Side-chain swaps in a nanobody against a four helix bundle protein

The starting design was a 125-residue nanobody (VHH) that sat against the helices of a four helix bundle protein from a Gemmatimonadota bacterium. All structures were computed, and every statement about binding comes from a prediction of the interface, not from a measurement. Residues are numbered sequentially along each chain, without an antibody scheme.

Target sequence: MPSYERFAAWKRSYELVLALYDATDEFPKNELYGLTSQTRRAGFSVVANIAEGSAKRGGREFARYLDIALGSLTEIEVALRLARDRGYVTNERWAELERLRNHAGVLTWRLYRAIRDGRRDQ

Starting nanobody: EVQLVESGGGLVQPGGSLRLSCAASGFTNNSGLMAWFRQAPGKEREGVSGISIVLGDTYYADSVKGRFTISSDNAKNTVYLQMNSLRPEDTAVYYCARTRYYIGETLDPSKYAYWGKGTLVTVSS

Here is the predicted structure of the unmutated complex.
Amino acid sequence: MPSYERFAAWKRSYELVLALYDATDEFPKNELYGLTSQTRRAGFSVVANIAEGSAKRGGREFARYLDIALGSLTEIEVALRLARDRGYVTNERWAELERLRNHAGVLTWRLYRAIRDGRRDQ
Amino acid sequence: EVQLVESGGGLVQPGGSLRLSCAASGFTNNSGLMAWFRQAPGKEREGVSGISIVLGDTYYADSVKGRFTISSDNAKNTVYLQMNSLRPEDTAVYYCARTRYYIGETLDPSKYAYWGKGTLVTVSS
Repeated sequence: MPSYERFAAWKRSYELVLALYDATDEFPKNELYGLTSQTRRAGFSVVANIAEGSAKRGGREFARYLDIALGSLTEIEVALRLARDRGYVTNERWAELERLRNHAGVLTWRLYRAIRDGRRDQ
Repeated sequence: EVQLVESGGGLVQPGGSLRLSCAASGFTNNSGLMAWFRQAPGKEREGVSGISIVLGDTYYADSVKGRFTISSDNAKNTVYLQMNSLRPEDTAVYYCARTRYYIGETLDPSKYAYWGKGTLVTVSS
């Protein structure tokens, strides 16, 4: 089992990314290199940074990657809001996606704090 | 065409065991949740247990915790429900269901998009 799979933050973010790919398949084709691409890139950035950070030596580096992942989760929030306001997703689908994003965000933030708090206790 | 086909139901005495299977076919990706629901005569359909298809996290209704175990074999696109220490109140038609997307862990039947036809489990002396 890959080491990053032991983190709930990674697992919930991976499921979010799968849901984002499903949702962005429904976006207009003229968004393929616009909002579709940007949403998918941000989703991948979350899971990739959690995984990469977990492989680094030391909590200082892991925290840096987790901070990047948190920024990408905020980028997804903006993308989902725009998709809803443009009518690319229904209000119900937006709420489902935003719930997944928020859950991944809470877990990633808690992991970030746990890593930083561990460094502070040393 | 997407299909969910349950099997393994039957008649069993109280305290006995059964193993249900749900074979999934026609799905183009492995995202989302699969779950077991049950409906006894005269009662509402209720959630029993679920599993994240991709990552394998499991969850259970309080009434079955410690007695039932959900598992999956993703190579076979099959989900199992091992039911131990069966009681007469476990008698129901058991349904396999799947969400369209991952939507967070839930046993709310209104969140599941695909349903099997069900398999009858009878627990009786």

In CDR1, S31 hydrogen-bonded to target D22. In CDR2, S52 hydrogen-bonded to target E15, V54 lay against Y14 and L18, L55 rested on K11 and E15, and D57 formed salt bridges with K11 and R12. In CDR3, Y101 lay against target D22 and R93, Y102 touched L100 and both packed against and hydrogen-bonded to E15, and I103 met E96. Each design was made from the current lead and compared with it.

Predicted binding strength for the Y102Q design was higher than for the starting nanobody. The tyrosine in CDR3 had reached target E15 and L100. Glutamine instead settled against E15, L18 and A19, its backbone hydrogen-bonded to D22 and R93, and neighbouring Y101 gained a hydrogen bond to target E26. The slimmer side chain probably let the loop seat more closely on the helix. This design became the current lead.

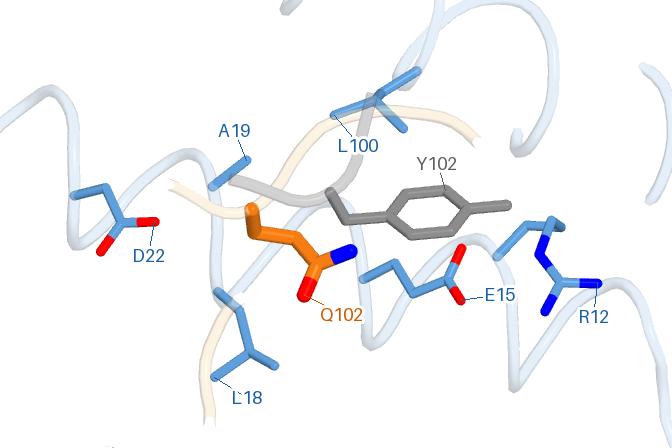
Y102Q, with the old side chain in gray, the new one in orange and target R12, E15, L18, A19, D22 and L100 in blue. These views use one predicted model apiece and draw its polar contacts as dashes; only those that persist from model to model count as bonds in the text.

S31Y/D57E rendered the binder far less potent in the prediction. S31 had only grazed target L18 and D22 in the current lead, while D57 paired with K11 and R12 close to the like charge of E15. The new design had no reliable pose. A longer acid may have fitted poorly among those charges, but the effects of the two swaps could not be separated, and neither was kept.

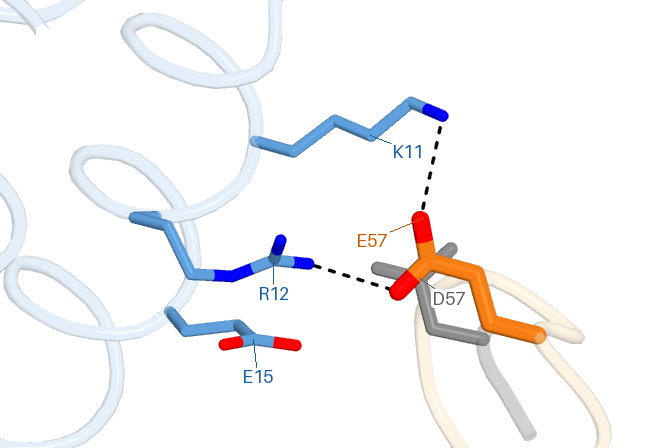
D57E beside target K11, R12 and E15.

For L55K, the computed verdict was a severely impaired binder. The CDR2 leucine had rested on target K11 and E15, and with lysine the nanobody could not be placed with confidence. Those target residues have charged tips but hydrocarbon stems, which plausibly suit a nonpolar partner better than another charge. Leucine stayed.

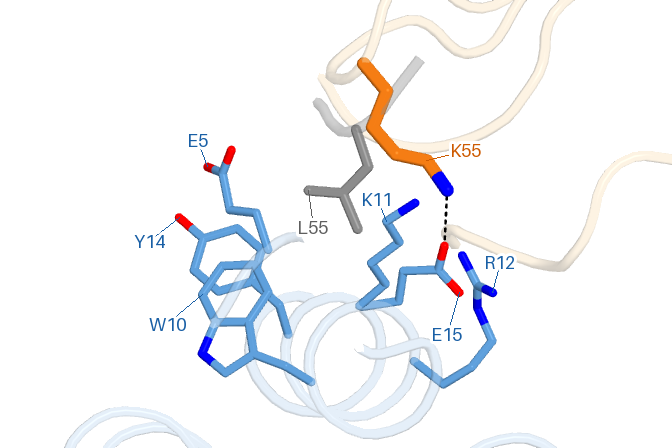
L55K among target E5, W10, K11, R12, Y14 and E15.

With S52R, the modelled affinity stayed about where it was. Arginine turned the serine's hydrogen bond to target E15 into a salt bridge, but also lay against the positively charged R12. Elsewhere, the backbone of binder G104 bonded to target E96, and binder D57 no longer sat close to E15. The repulsion from R12 may have offset these gains, and the swap was not carried forward.

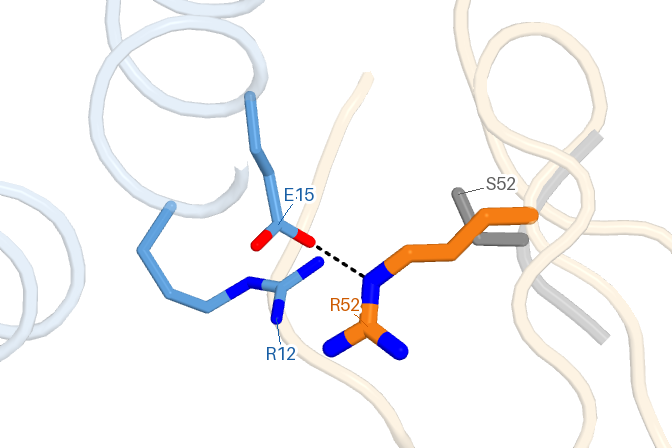
S52R next to target R12 and E15.

The L55E/G104R design was expected to bind much more weakly than the current lead. It replaced the leucine on target K11 and E15 with an acid, and a CDR3 glycine that skimmed L100 with a bulky base. No dependable pose emerged. The loss was consistent with position 55 disfavoring charge of either sign, although G104R could also have been responsible. Both swaps were dropped.

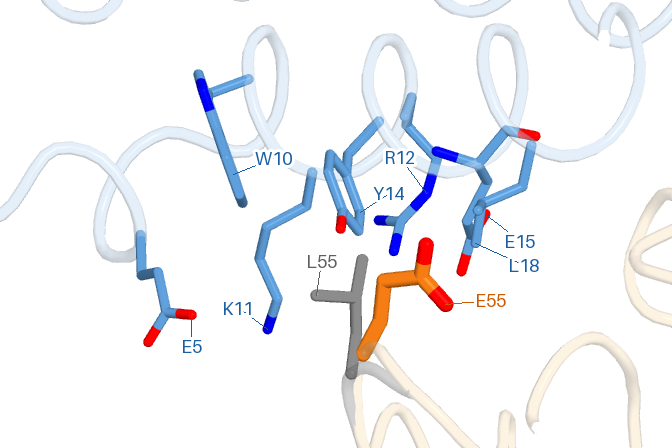
L55E, laid onto the earlier design's pose, with target E5, W10, K11, R12, Y14, E15 and L18.

Binding strength for Q102K seemed, by computation, far lower than for the current lead. Glutamine had fitted against target E15, L18 and A19, whereas the lysine design gave no trustworthy pose. Although the acids E15 and D22 were nearby, a charge was perhaps too costly to bury against leucine and alanine. Glutamine was retained.

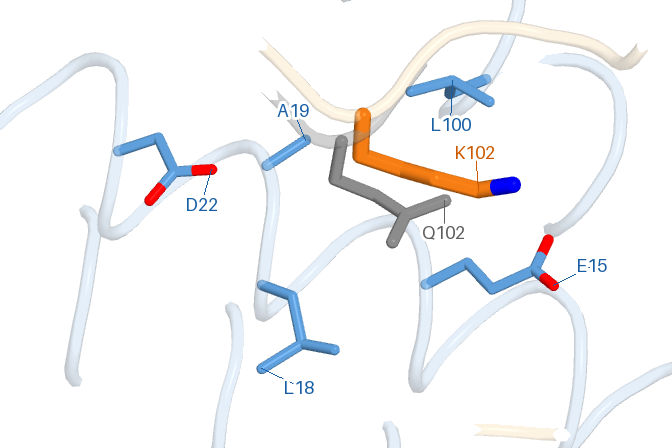
Q102K with target E15, L18, A19, D22 and L100.

S31D/D57I was predicted to make the binder much less potent. It put an acid at a position bordering target D22 and removed the acid that paired with K11 and R12, and the resulting pose was too uncertain to interpret. Either new repulsion or lost salt bridges could have accounted for this, so the current lead stood.

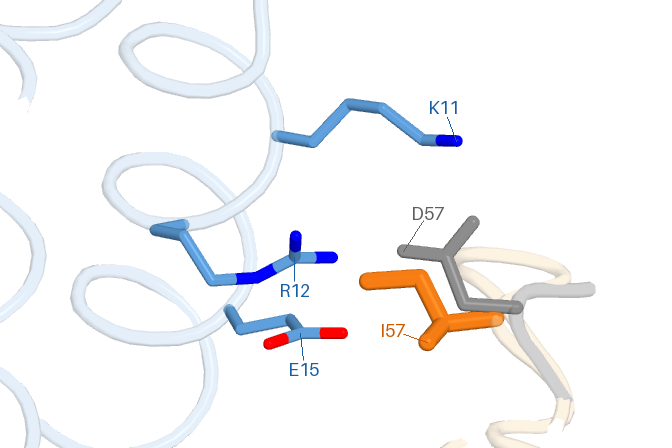
D57I, overlaid on the earlier design's pose, near target K11, R12 and E15.

I103V was computed to give a roughly equivalent binder. The CDR3 isoleucine had made only glancing contact with target R93, E96 and L100, and valine still brushed the latter two. Trimming a loosely engaged side chain while keeping it branched and nonpolar apparently mattered little. Isoleucine remained.

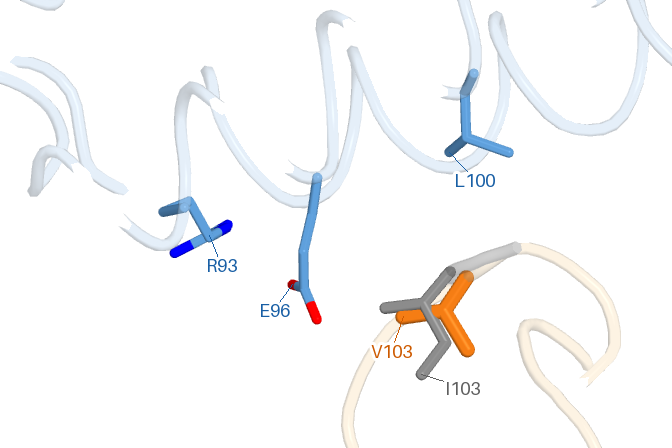
I103V facing target R93, E96 and L100.

With Q102I, the predicted affinity fell. Isoleucine lay against target E15, L18 and A19 just as glutamine had, and kept the backbone hydrogen bonds to D22 and R93. The contacts therefore did not explain the decline, and the swap was set aside.

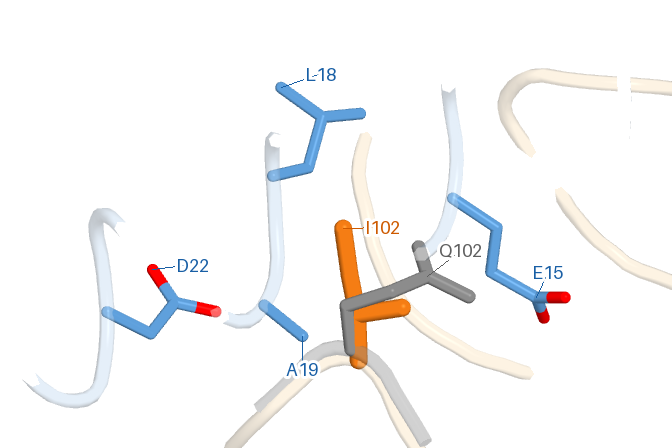
Q102I against target E15, L18, A19 and D22.

For N29K/S31Y, binding was expected to be far stronger than that of the current lead. In CDR1, N29 had had no persistent target contact and S31 only a faint one. Lysine now formed a salt bridge with target D22, while tyrosine covered L18 and D22 and hydrogen-bonded to D22. This seemingly outweighed the loss of binder V54's contact with L18 and of the Q102 backbone bond to R93. Neither swap was tested alone, but the presence of S31Y here pointed to D57E as the likelier problem in the earlier pairing. The design became the current lead, carrying Y102Q with it.

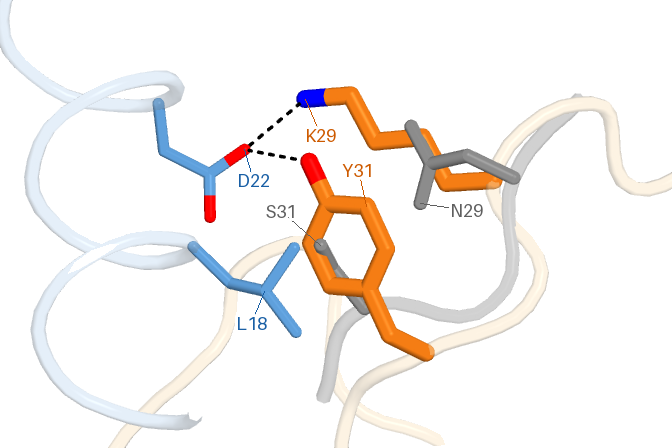
S31Y and N29K with target L18 and D22.

Modelled binding strength for L55F was higher than for the current lead. Phenylalanine kept the leucine's contacts with target K11 and E15 and extended to W10 and Y14, although binder S52 lost its hydrogen bond to E15. Together with the lysine and glutamate designs, this suggested a patch that favors a broad nonpolar side chain able to reach the target's aromatic rings. L55F joined the current lead.

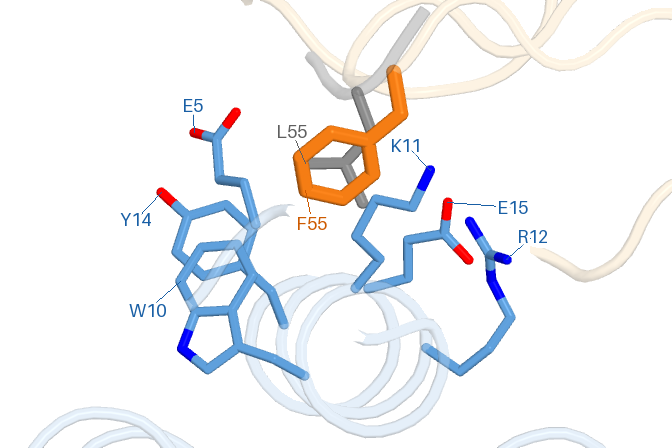
L55F with target E5, W10, K11, R12, Y14 and E15.

V54K left the binder's predicted potency essentially unchanged. Lysine lay against target Y14 as valine had, and binder S52 regained its hydrogen bond to E15. The lysine's hydrocarbon stem presumably stood in for valine while its charge found no partner. The swap was not kept.

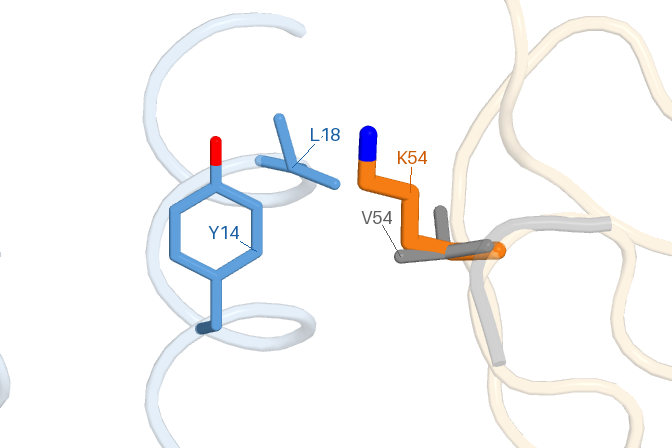
V54K beside target Y14 and L18.

The computed verdict on Y31W/Y101H was an impaired binder. Tryptophan reproduced the tyrosine's contacts with target L18 and D22, including the hydrogen bond. Histidine still lay on D22 and R93, but hydrogen-bonded to D22 in place of E26. Binder Q102 lost its contact with L18 and its backbone bond to D22, while S52 gained a bond to E15 and I103 closed onto E96. The shorter reach of histidine and the loosening of Q102 may have cost more than was gained, though neither swap could be singled out. Both tyrosines stayed.

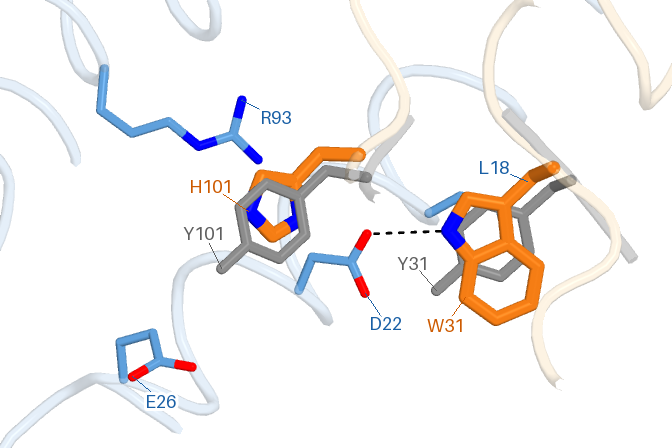
Y101H and Y31W with target L18, D22, E26 and R93.

With Y31V, the predicted affinity fell sharply. Valine still touched target L18 but lost both the packing and the hydrogen bond at D22, and the Q102 backbone also let go of D22. This single swap showed that position 31 mattered in the current lead, probably because a large ring with a hydrogen-bond donor could engage L18 and D22 together. Tyrosine was retained.

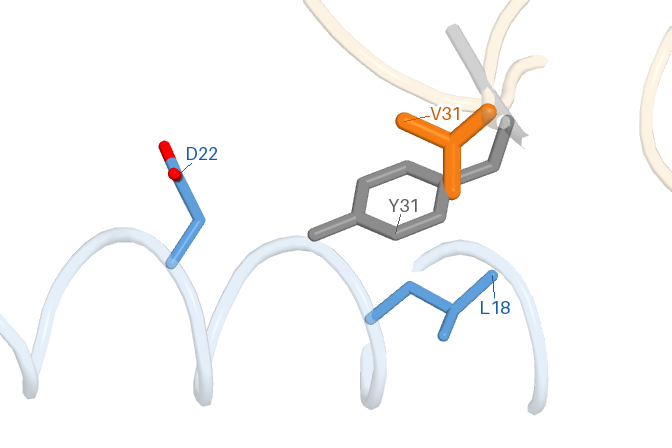
Y31V near target L18 and D22.

The I103Q design was expected to bind far more weakly than the current lead. Glutamine packed against target L100, where isoleucine had only skirted R93, E96 and L100. However, binder Y101 lost its bond to E26 and its contact with R93, and binder K111 lost its salt bridge to E96. Since valine had been tolerated, a branched nonpolar residue here may help hold CDR3 in shape despite touching little itself. The swap was discarded.

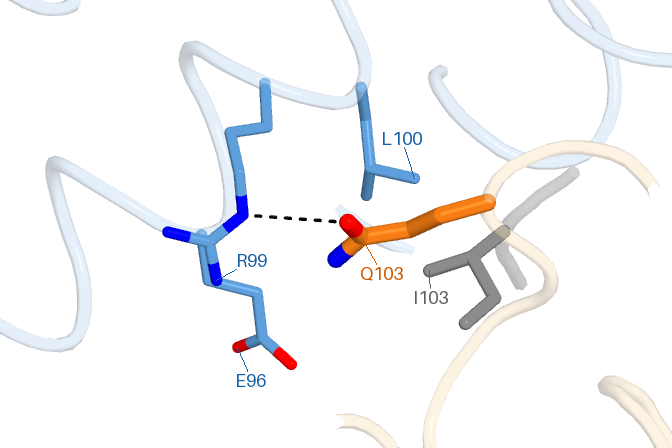
I103Q, with the old binder laid onto the new pose, beside target E96, R99 and L100.

The best design overall was N29K/S31Y/L55F/Y102Q, which had a confidently modelled interface and was predicted to bind far better than the starting nanobody.

Final nanobody: EVQLVESGGGLVQPGGSLRLSCAASGFTKNYGLMAWFRQAPGKEREGVSGISIVFGDTYYADSVKGRFTISSDNAKNTVYLQMNSLRPEDTAVYYCARTRYQIGETLDPSKYAYWGKGTLVTVSS

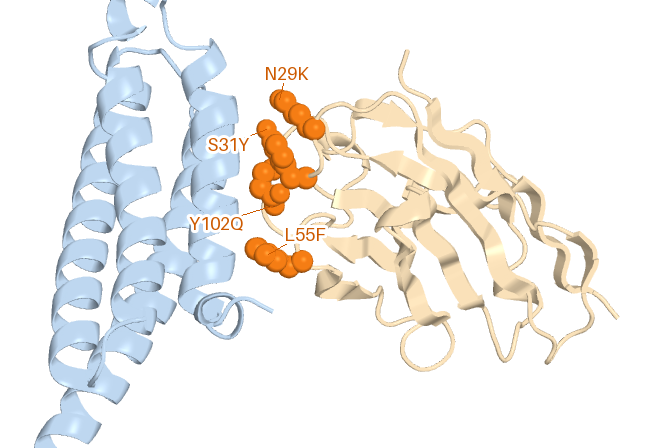
The whole final complex, with the target in pale blue, the binder in pale orange and side chains that differ from the start as orange spheres.

The predictions favored a binder that gathered all three loops along the target helix running from W10 to E26. Target D22 was the focus, met by a lysine at binder position 29, a hydrogen-bonding aromatic at 31, the tyrosine at 101 and the backbone of 102. Position 102 did best with neutral, polar glutamine against E15, L18 and A19, and position 55 with a nonpolar ring spanning W10, K11, Y14 and E15. The final interface also included binder D57 paired with target R12, Y101 reaching E26 and R93, and K111 paired with E92 and E96.

Arginine at 52, lysine at 54 and valine at 103 were tolerated without predicted benefit. The predictions argued against charge at 55, lysine or isoleucine at 102, valine at 31 and glutamine at 103. They also favored keeping D57 and Y101, though less certainly, because those residues were changed only alongside other swaps.